Designing a minibinder for integration host factor subunit alpha

The starting design is a 94-residue minibinder, with four helices and a short strand, modelled against integration host factor subunit alpha from Dinoroseobacter shibae.

Target: MAEKTLTRMDLSDAVFREVGLSRNESAQLVESILTHMSDALVRGESVKISSFGTFSVRDKSARIGRNPKTGEEVPIHPRRVLTFRPSHLMKERVANGNRNR

Starting design: SKMEMLIDLLFTLHLAKKFGGKIDKKALREYLKLIEKGEDDEEKVAKAILAVFDSVRKSAKMTKKDLKEGSKSFLEIVAEEAGMEPELEWDDNQ

A model of the two together, with the target as the first chain:
């Protein structure tokens, strides 16, 4: 049964079943991939899913926001936002492949 | 690089799991061989992973909406790992 929200363990299971690595090797592979991506993104680097798109980081700096109910100014702390932009290749594939269904 | 190819694979496996798609074992085996030898011909690599992706897309009858949802789901996993807020930049058309 497919779940609506997948987790790291669901990815490990998919590797185990489809690639045929042991459960331990599958978990290690998924962790290695996610750690590589996380480390690069934490450094502010982009991560390309070479055929499907690019992960990029946007830094949102500190600023003064406003409480919409009271009008009171409140500080908004700096944060980082992870974005994904799909490749032209992926969008083209879906548009053409499923057009007449 | 091998890591980029593995990321592409993981993304594709994620879609298969999320939408119940079937992976063509022959296509997958061919892609894994390219990973093992460190293939650097980008066109050859792209064609190989697209064959795996197409098997998932066709078997799960994935729509554009499904692909957007799957992309967001994968982004959410990566964002959690990186401690970041996820935001999908998806343009429904070119």
């Amino acid at each position: 049964m497919a779940e609506k929200t997948l987790t790291r363990m669901d990815l490990s299971d998919a590797v185990f079943r489809e690639v045929g690595l042991s459960r331990n090797e599958s978990a290690q592979l998924v962790e290695s991939i996610l750690t590589h991506m996380s480390d690069a993104l934490v450094r502010g680097e982009s991560v390309k899913i070479s055929s499907f798109g690019t992960f990029s980081v946007r830094d949102k700096s500190a600023r003064i926001g406003r409480n919409p109910k009271t009008g009171e100014e409140v500080p908004i702390h700096p944060r980082r936002v992870l974005t994904f932009r799909p490749s032209h290749l992926m969008k083209e594939r879906v548009a053409n492949g499923n057009r007449n269904r | 690089s091998k890591m980029e190819m593995l990321i592409d694979l993981l993304f594709t496996l994620h879609l298969a799991k999320k939408f119940g798609g079937k992976i063509d074992k022959k296509a997958l085996r061919e892609y894994l061989k390219l990973i093992e030898k460190g293939e650097d011909d980008e066109e050859k690599v792209a064609k190989a992973i697209l064959a795996v992706f197409d098997s998932v897309r066709k078997s799960a009858k994935m729509t554009k909406k499904d692909l957007k949802e799957g992309s967001k789901s994968f982004l959410e996993i990566v964002a959690e790992e990186a401690g970041m807020e996820p935001e999908l930049e998806w343009d429904d058309n070119q």

Binder helices 1 and 4 cover hydrophobic target residues including L11, M37, I49 and F55. Helix 3 meets target F52, R93 and V94, while binder residues 85–89 pair with the target strand at R80–F84. All structures and outcomes here are computed, not measured, and real binding may differ. Mutations always refer to the binder, and each variant is made from the parent sequence, the best design so far.

1. Is T12V/K58E a predicted gain, a loss or neutral for binding? Result: A slight gain. In binder helix 1, T12 only grazes target F52, whereas valine rests against it. Exchanging a hydroxyl for a methyl plausibly suits the aromatic ring. Binder position 58, in helix 3, has no lasting contact either way, but neither mutation is tested alone. Both are carried forward.

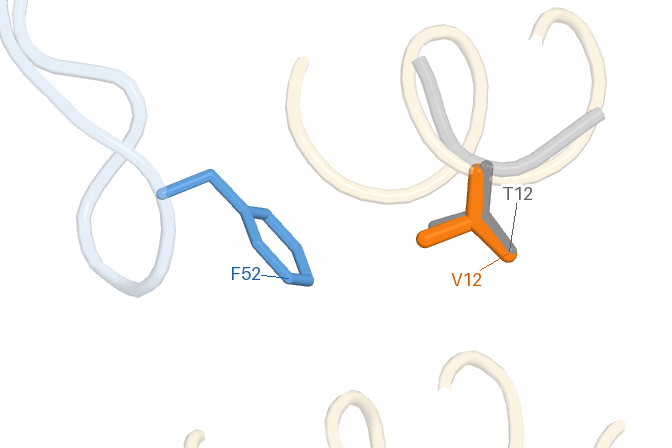
T12V beside target F52, with the old side chain gray, the new one orange and the target blue. Throughout, dashed lines are the polar contacts of just the one model drawn; the description keeps to bonds found in a majority of the models.

2. Does K17L make the modelled association less stable? Result: No, stability is about the same. This helix 1 lysine forms a salt bridge with target D13 but lies near positive target K4 and R17. Leucine instead touches target D10, L11 and A14. Nonpolar contact and reduced repulsion may offset the lost bridge. The parent sequence stays.

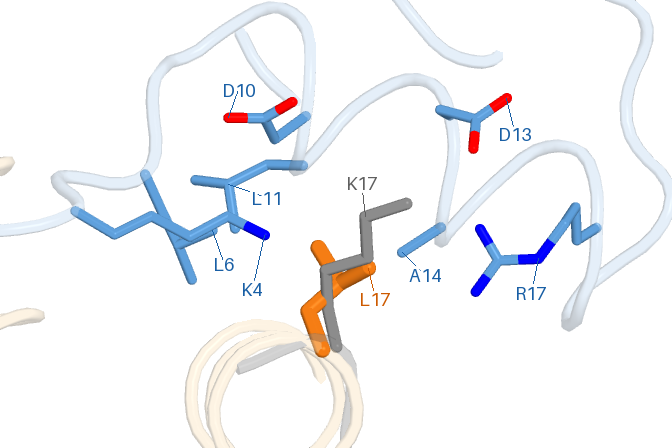
K17L among target residues including D10, L11, D13 and A14.

3. In what direction, if any, would E81K move predicted binding? Result: It stays about level. The charge reversal in helix 4 trades a salt bridge to target R8 for one to target E31, and adds a hydrogen bond to target T35. Repulsion from R8 may cancel any benefit. The mutation is dropped.

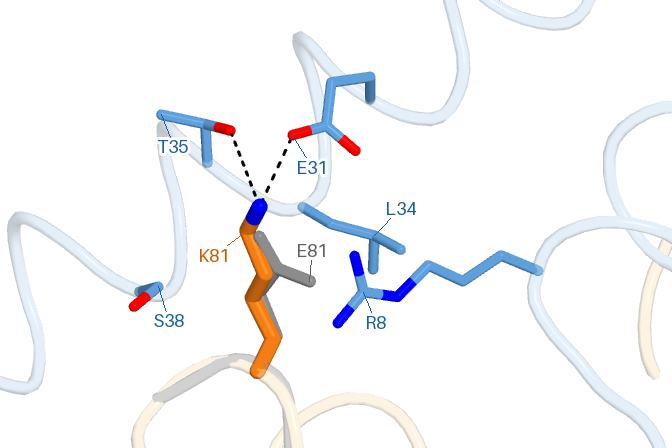
E81K with target R8, E31, L34, T35 and S38.

4. How would you characterise the impact of F19I on the bound state? Result: It is predicted to be stabilised. The helix 1 phenylalanine only brushes target A2, and isoleucine has no persistent partner, so local contacts do not explain the improvement. Elsewhere, binder F11 gains target F84 and binder I77 gains target T7, which may reflect a small repositioning. F19I is kept.

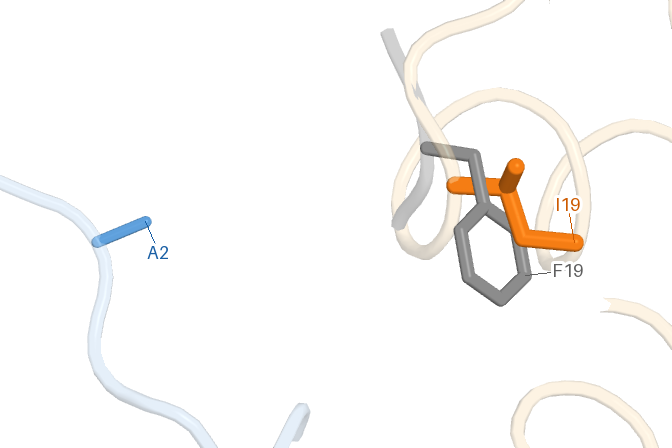
F19I shown with target A2.

5. Should W90Y be labelled a gain, a loss or neutral? Result: Neutral for predicted binding. In the binder's terminal loop, both rings lie against target P86 and K91, suggesting that the smaller aromatic is sufficient. The parent sequence retains tryptophan.

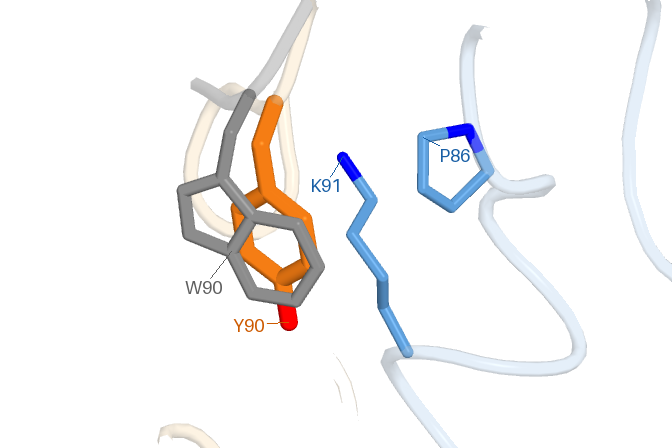
W90Y beside target P86 and K91.

6. Does I49Q/E81L/E89Y make the association less stable? Result: Yes, slightly, in the prediction. Binder position 49, in helix 3, gives up hydrophobic contact with target F52 for hydrogen bonds to target S50 and S51. Replacing the two glutamates removes salt bridges to target R8 and R85, although their backbone hydrogen bonds survive. Any of these losses could contribute, and none of the mutations is kept.

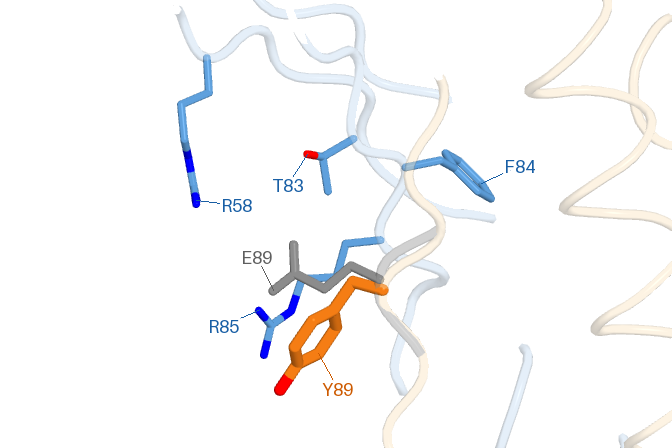
E89Y with target R58, T83, F84 and R85.

7. Which way, if at all, would V12Y/K17V shift computed binding? Result: Neither way appreciably. Despite its size, tyrosine only skims target S50, F52 and M90. Binder V17 still reaches target L6 but cannot form the bridge to target D13. New contacts elsewhere, such as binder L50 with target M90, may compensate. The parent sequence stands.

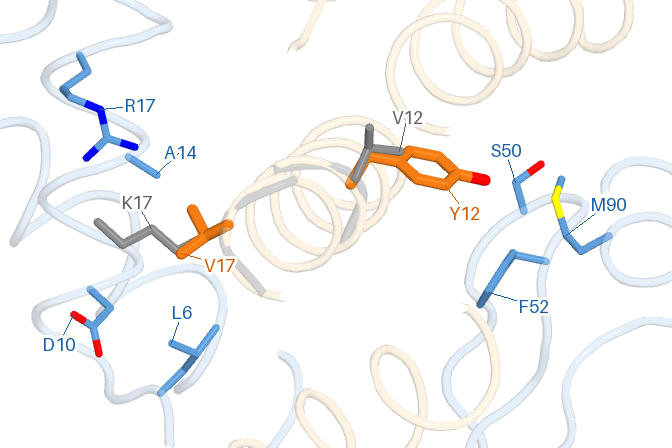
V12Y/K17V with target residues including L6, D10, F52 and M90.

8. What does K61G/K64L/K72Q do to the modelled bound state? Result: It is slightly stabilised. In binder helix 4, L64 settles against target K91, V94 and A95, which lysine hardly reaches. Leucine plausibly suits this partly nonpolar patch beside a positive residue. Binder loop position 61 loses a marginal contact with target N98, and position 72 in helix 4 has no regular partner before or after. Credit cannot be separated, and all three enter the parent sequence.

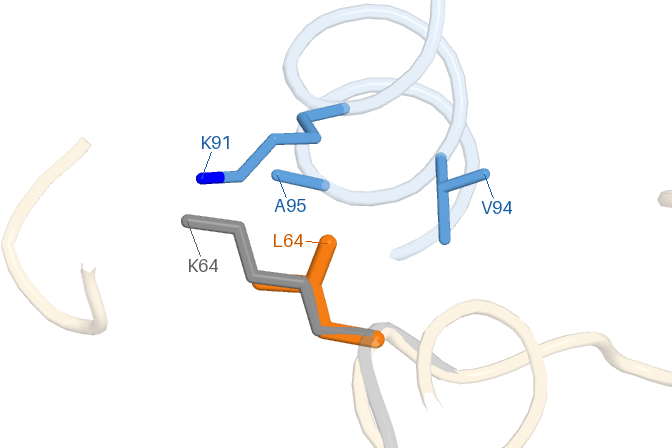
K64L with target K91, V94 and A95.

9. Is M62Q expected to be a gain, a loss or neutral for binding? Result: A loss. Either loop residue touches target V94 and makes a backbone hydrogen bond to target N98. However, binder F53 loses its hold on target R93 and V94, suggesting that polar glutamine supports this hydrophobic cluster less well. Methionine stays.

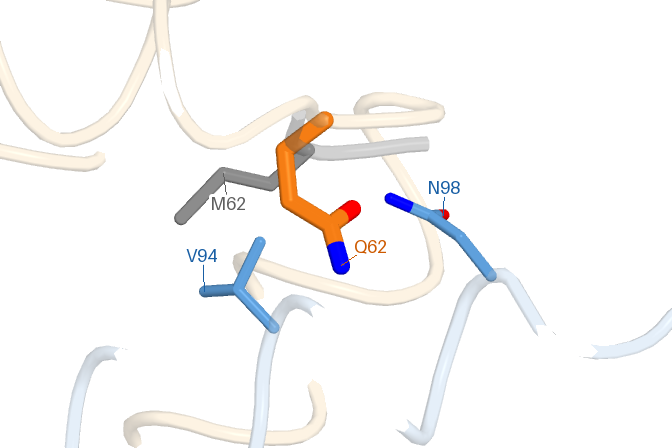
M62Q beside target V94 and N98.

10. Does I77V weaken the predicted association? Result: No, it is much the same. The helix 4 isoleucine reaches target L6, T7, L11 and L34, while valine, one carbon smaller, retains only L34. The extra reach appears dispensable. The parent sequence is unchanged.

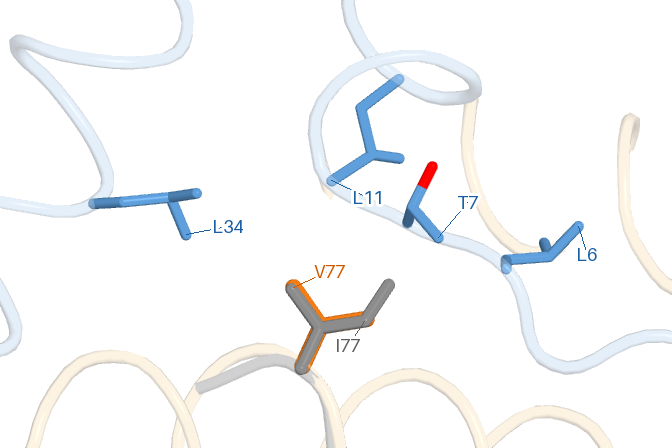
I77V with target L6, T7, L11 and L34.

11. In what direction, if any, would D8M/I77V move binding? Result: It is predicted to stay put. At binder position 8, in helix 1, methionine keeps contact with target I49 and S50 and adds target F52, but loses aspartate's hydrogen bond to the S50 backbone. Since I77V alone is neutral, this looks like an even trade. Neither mutation is retained.

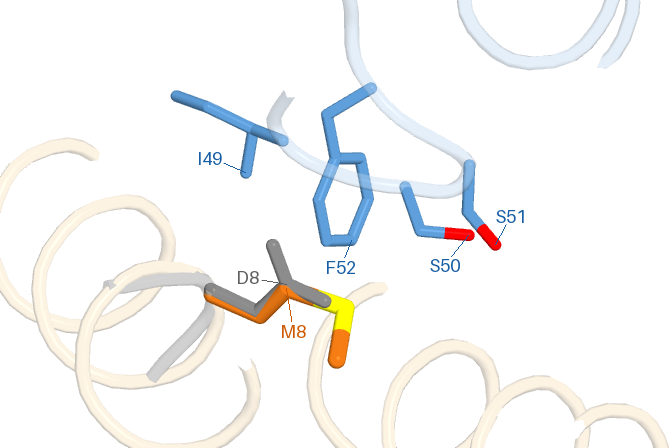
D8M with target I49, S50, S51 and F52.

12. How would you characterise the effect of D8A/W90Y on the computed bound state? Result: It is essentially unaltered. Alanine gives up target I49 and S50 but touches target F52, and tyrosine again preserves tryptophan's contacts. Binder position 8 seems to need neither aspartate's charge nor its hydrogen bond. The parent sequence remains.

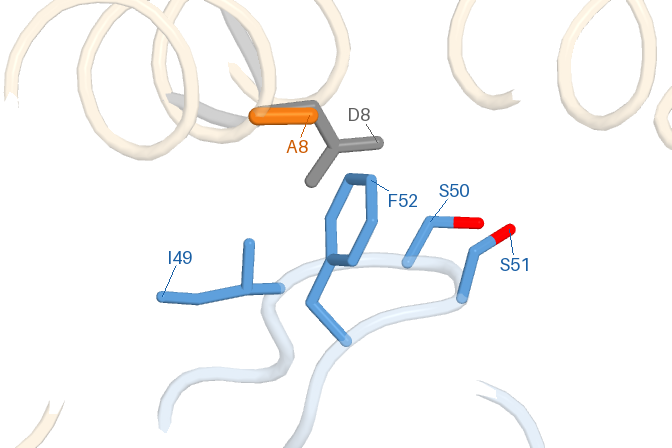
D8A with target I49, S50, S51 and F52.

13. Does D8K count as a gain, a loss or neutral? Result: A slight gain in predicted binding. Lysine lies along target I49, S50 and F52, without the hydrogen bond to S50. Methionine reaches the same residues, and both it and alanine remove the negative charge, yet their variants are neutral. Lysine's positive charge may therefore matter, though no salt bridge explains it. D8K is carried forward.

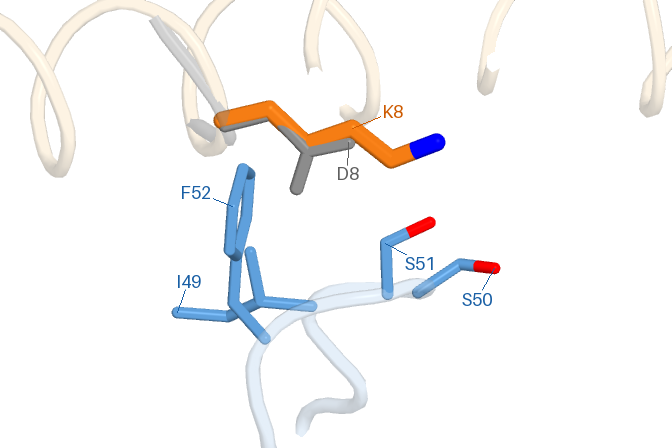
D8K with target I49, S50, S51 and F52.

14. Does L13M/E85Y make the modelled association less stable? Result: Probably yes. In binder helix 1, methionine keeps target A14 and V15 but loses target E18. In the binder strand, tyrosine preserves its own backbone pairing but forfeits the salt bridge to target R79. Binder E87 also loses backbone pairing with target F84. Either mutation could be responsible, and both are discarded.

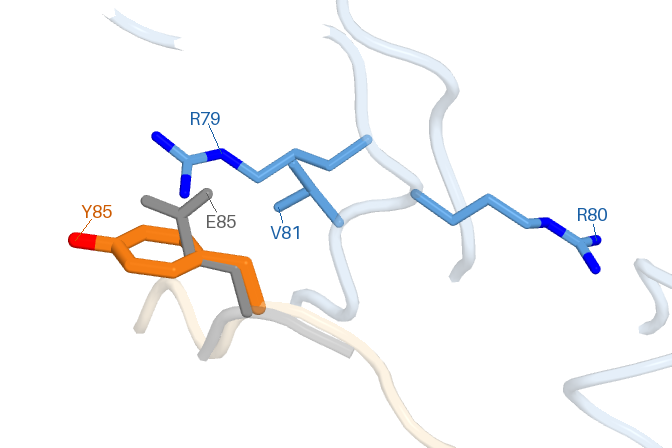
E85Y with target R79, R80 and V81.

The best design carries D8K/T12V/F19I/K58E/K61G/K64L/K72Q. It is predicted to bind far better than the start, with a confidently modelled interface.

Final design: SKMEMLIKLLFVLHLAKKIGGKIDKKALREYLKLIEKGEDDEEKVAKAILAVFDSVRESAGMTLKDLKEGSQSFLEIVAEEAGMEPELEWDDNQ

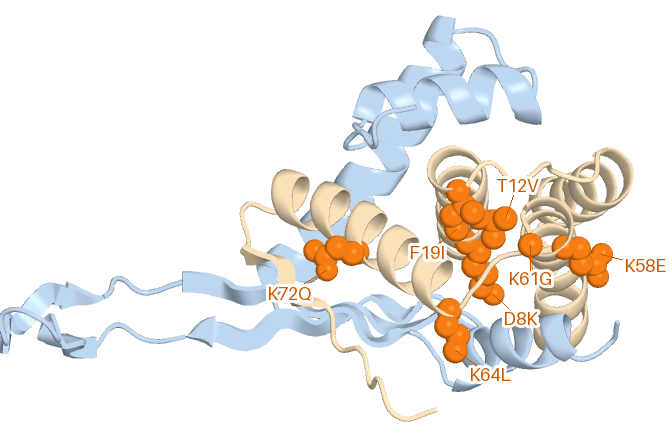
The final complex, with the target pale blue, the binder pale orange and the mutated side chains as orange spheres.

The predictions favour a broad hydrophobic interface. Binder I7, L10 and F11 in helix 1, F53 in helix 3, and F74, L75 and V78 in helix 4 supply much of it, though none is varied here. The favoured variants place a small nonpolar residue at binder position 12 against target F52, and methionine at 62 and leucine at 64 against target V94; the evidence for 12 and 64 comes from combined mutations. Binder I19 and, more modestly, K8 each help alone, for less certain reasons. Binder positions 17, 77 and 90 tolerate the alternatives tried, and 81 accepts either charge.

Along the target strand, the predictions favour backbone pairing, with binder E85 and E89 facing target R79 and R85. They argue against polar glutamine at binder position 62 and, more tentatively, against combinations that remove salt bridges to target arginines while also replacing binder L13 or I49.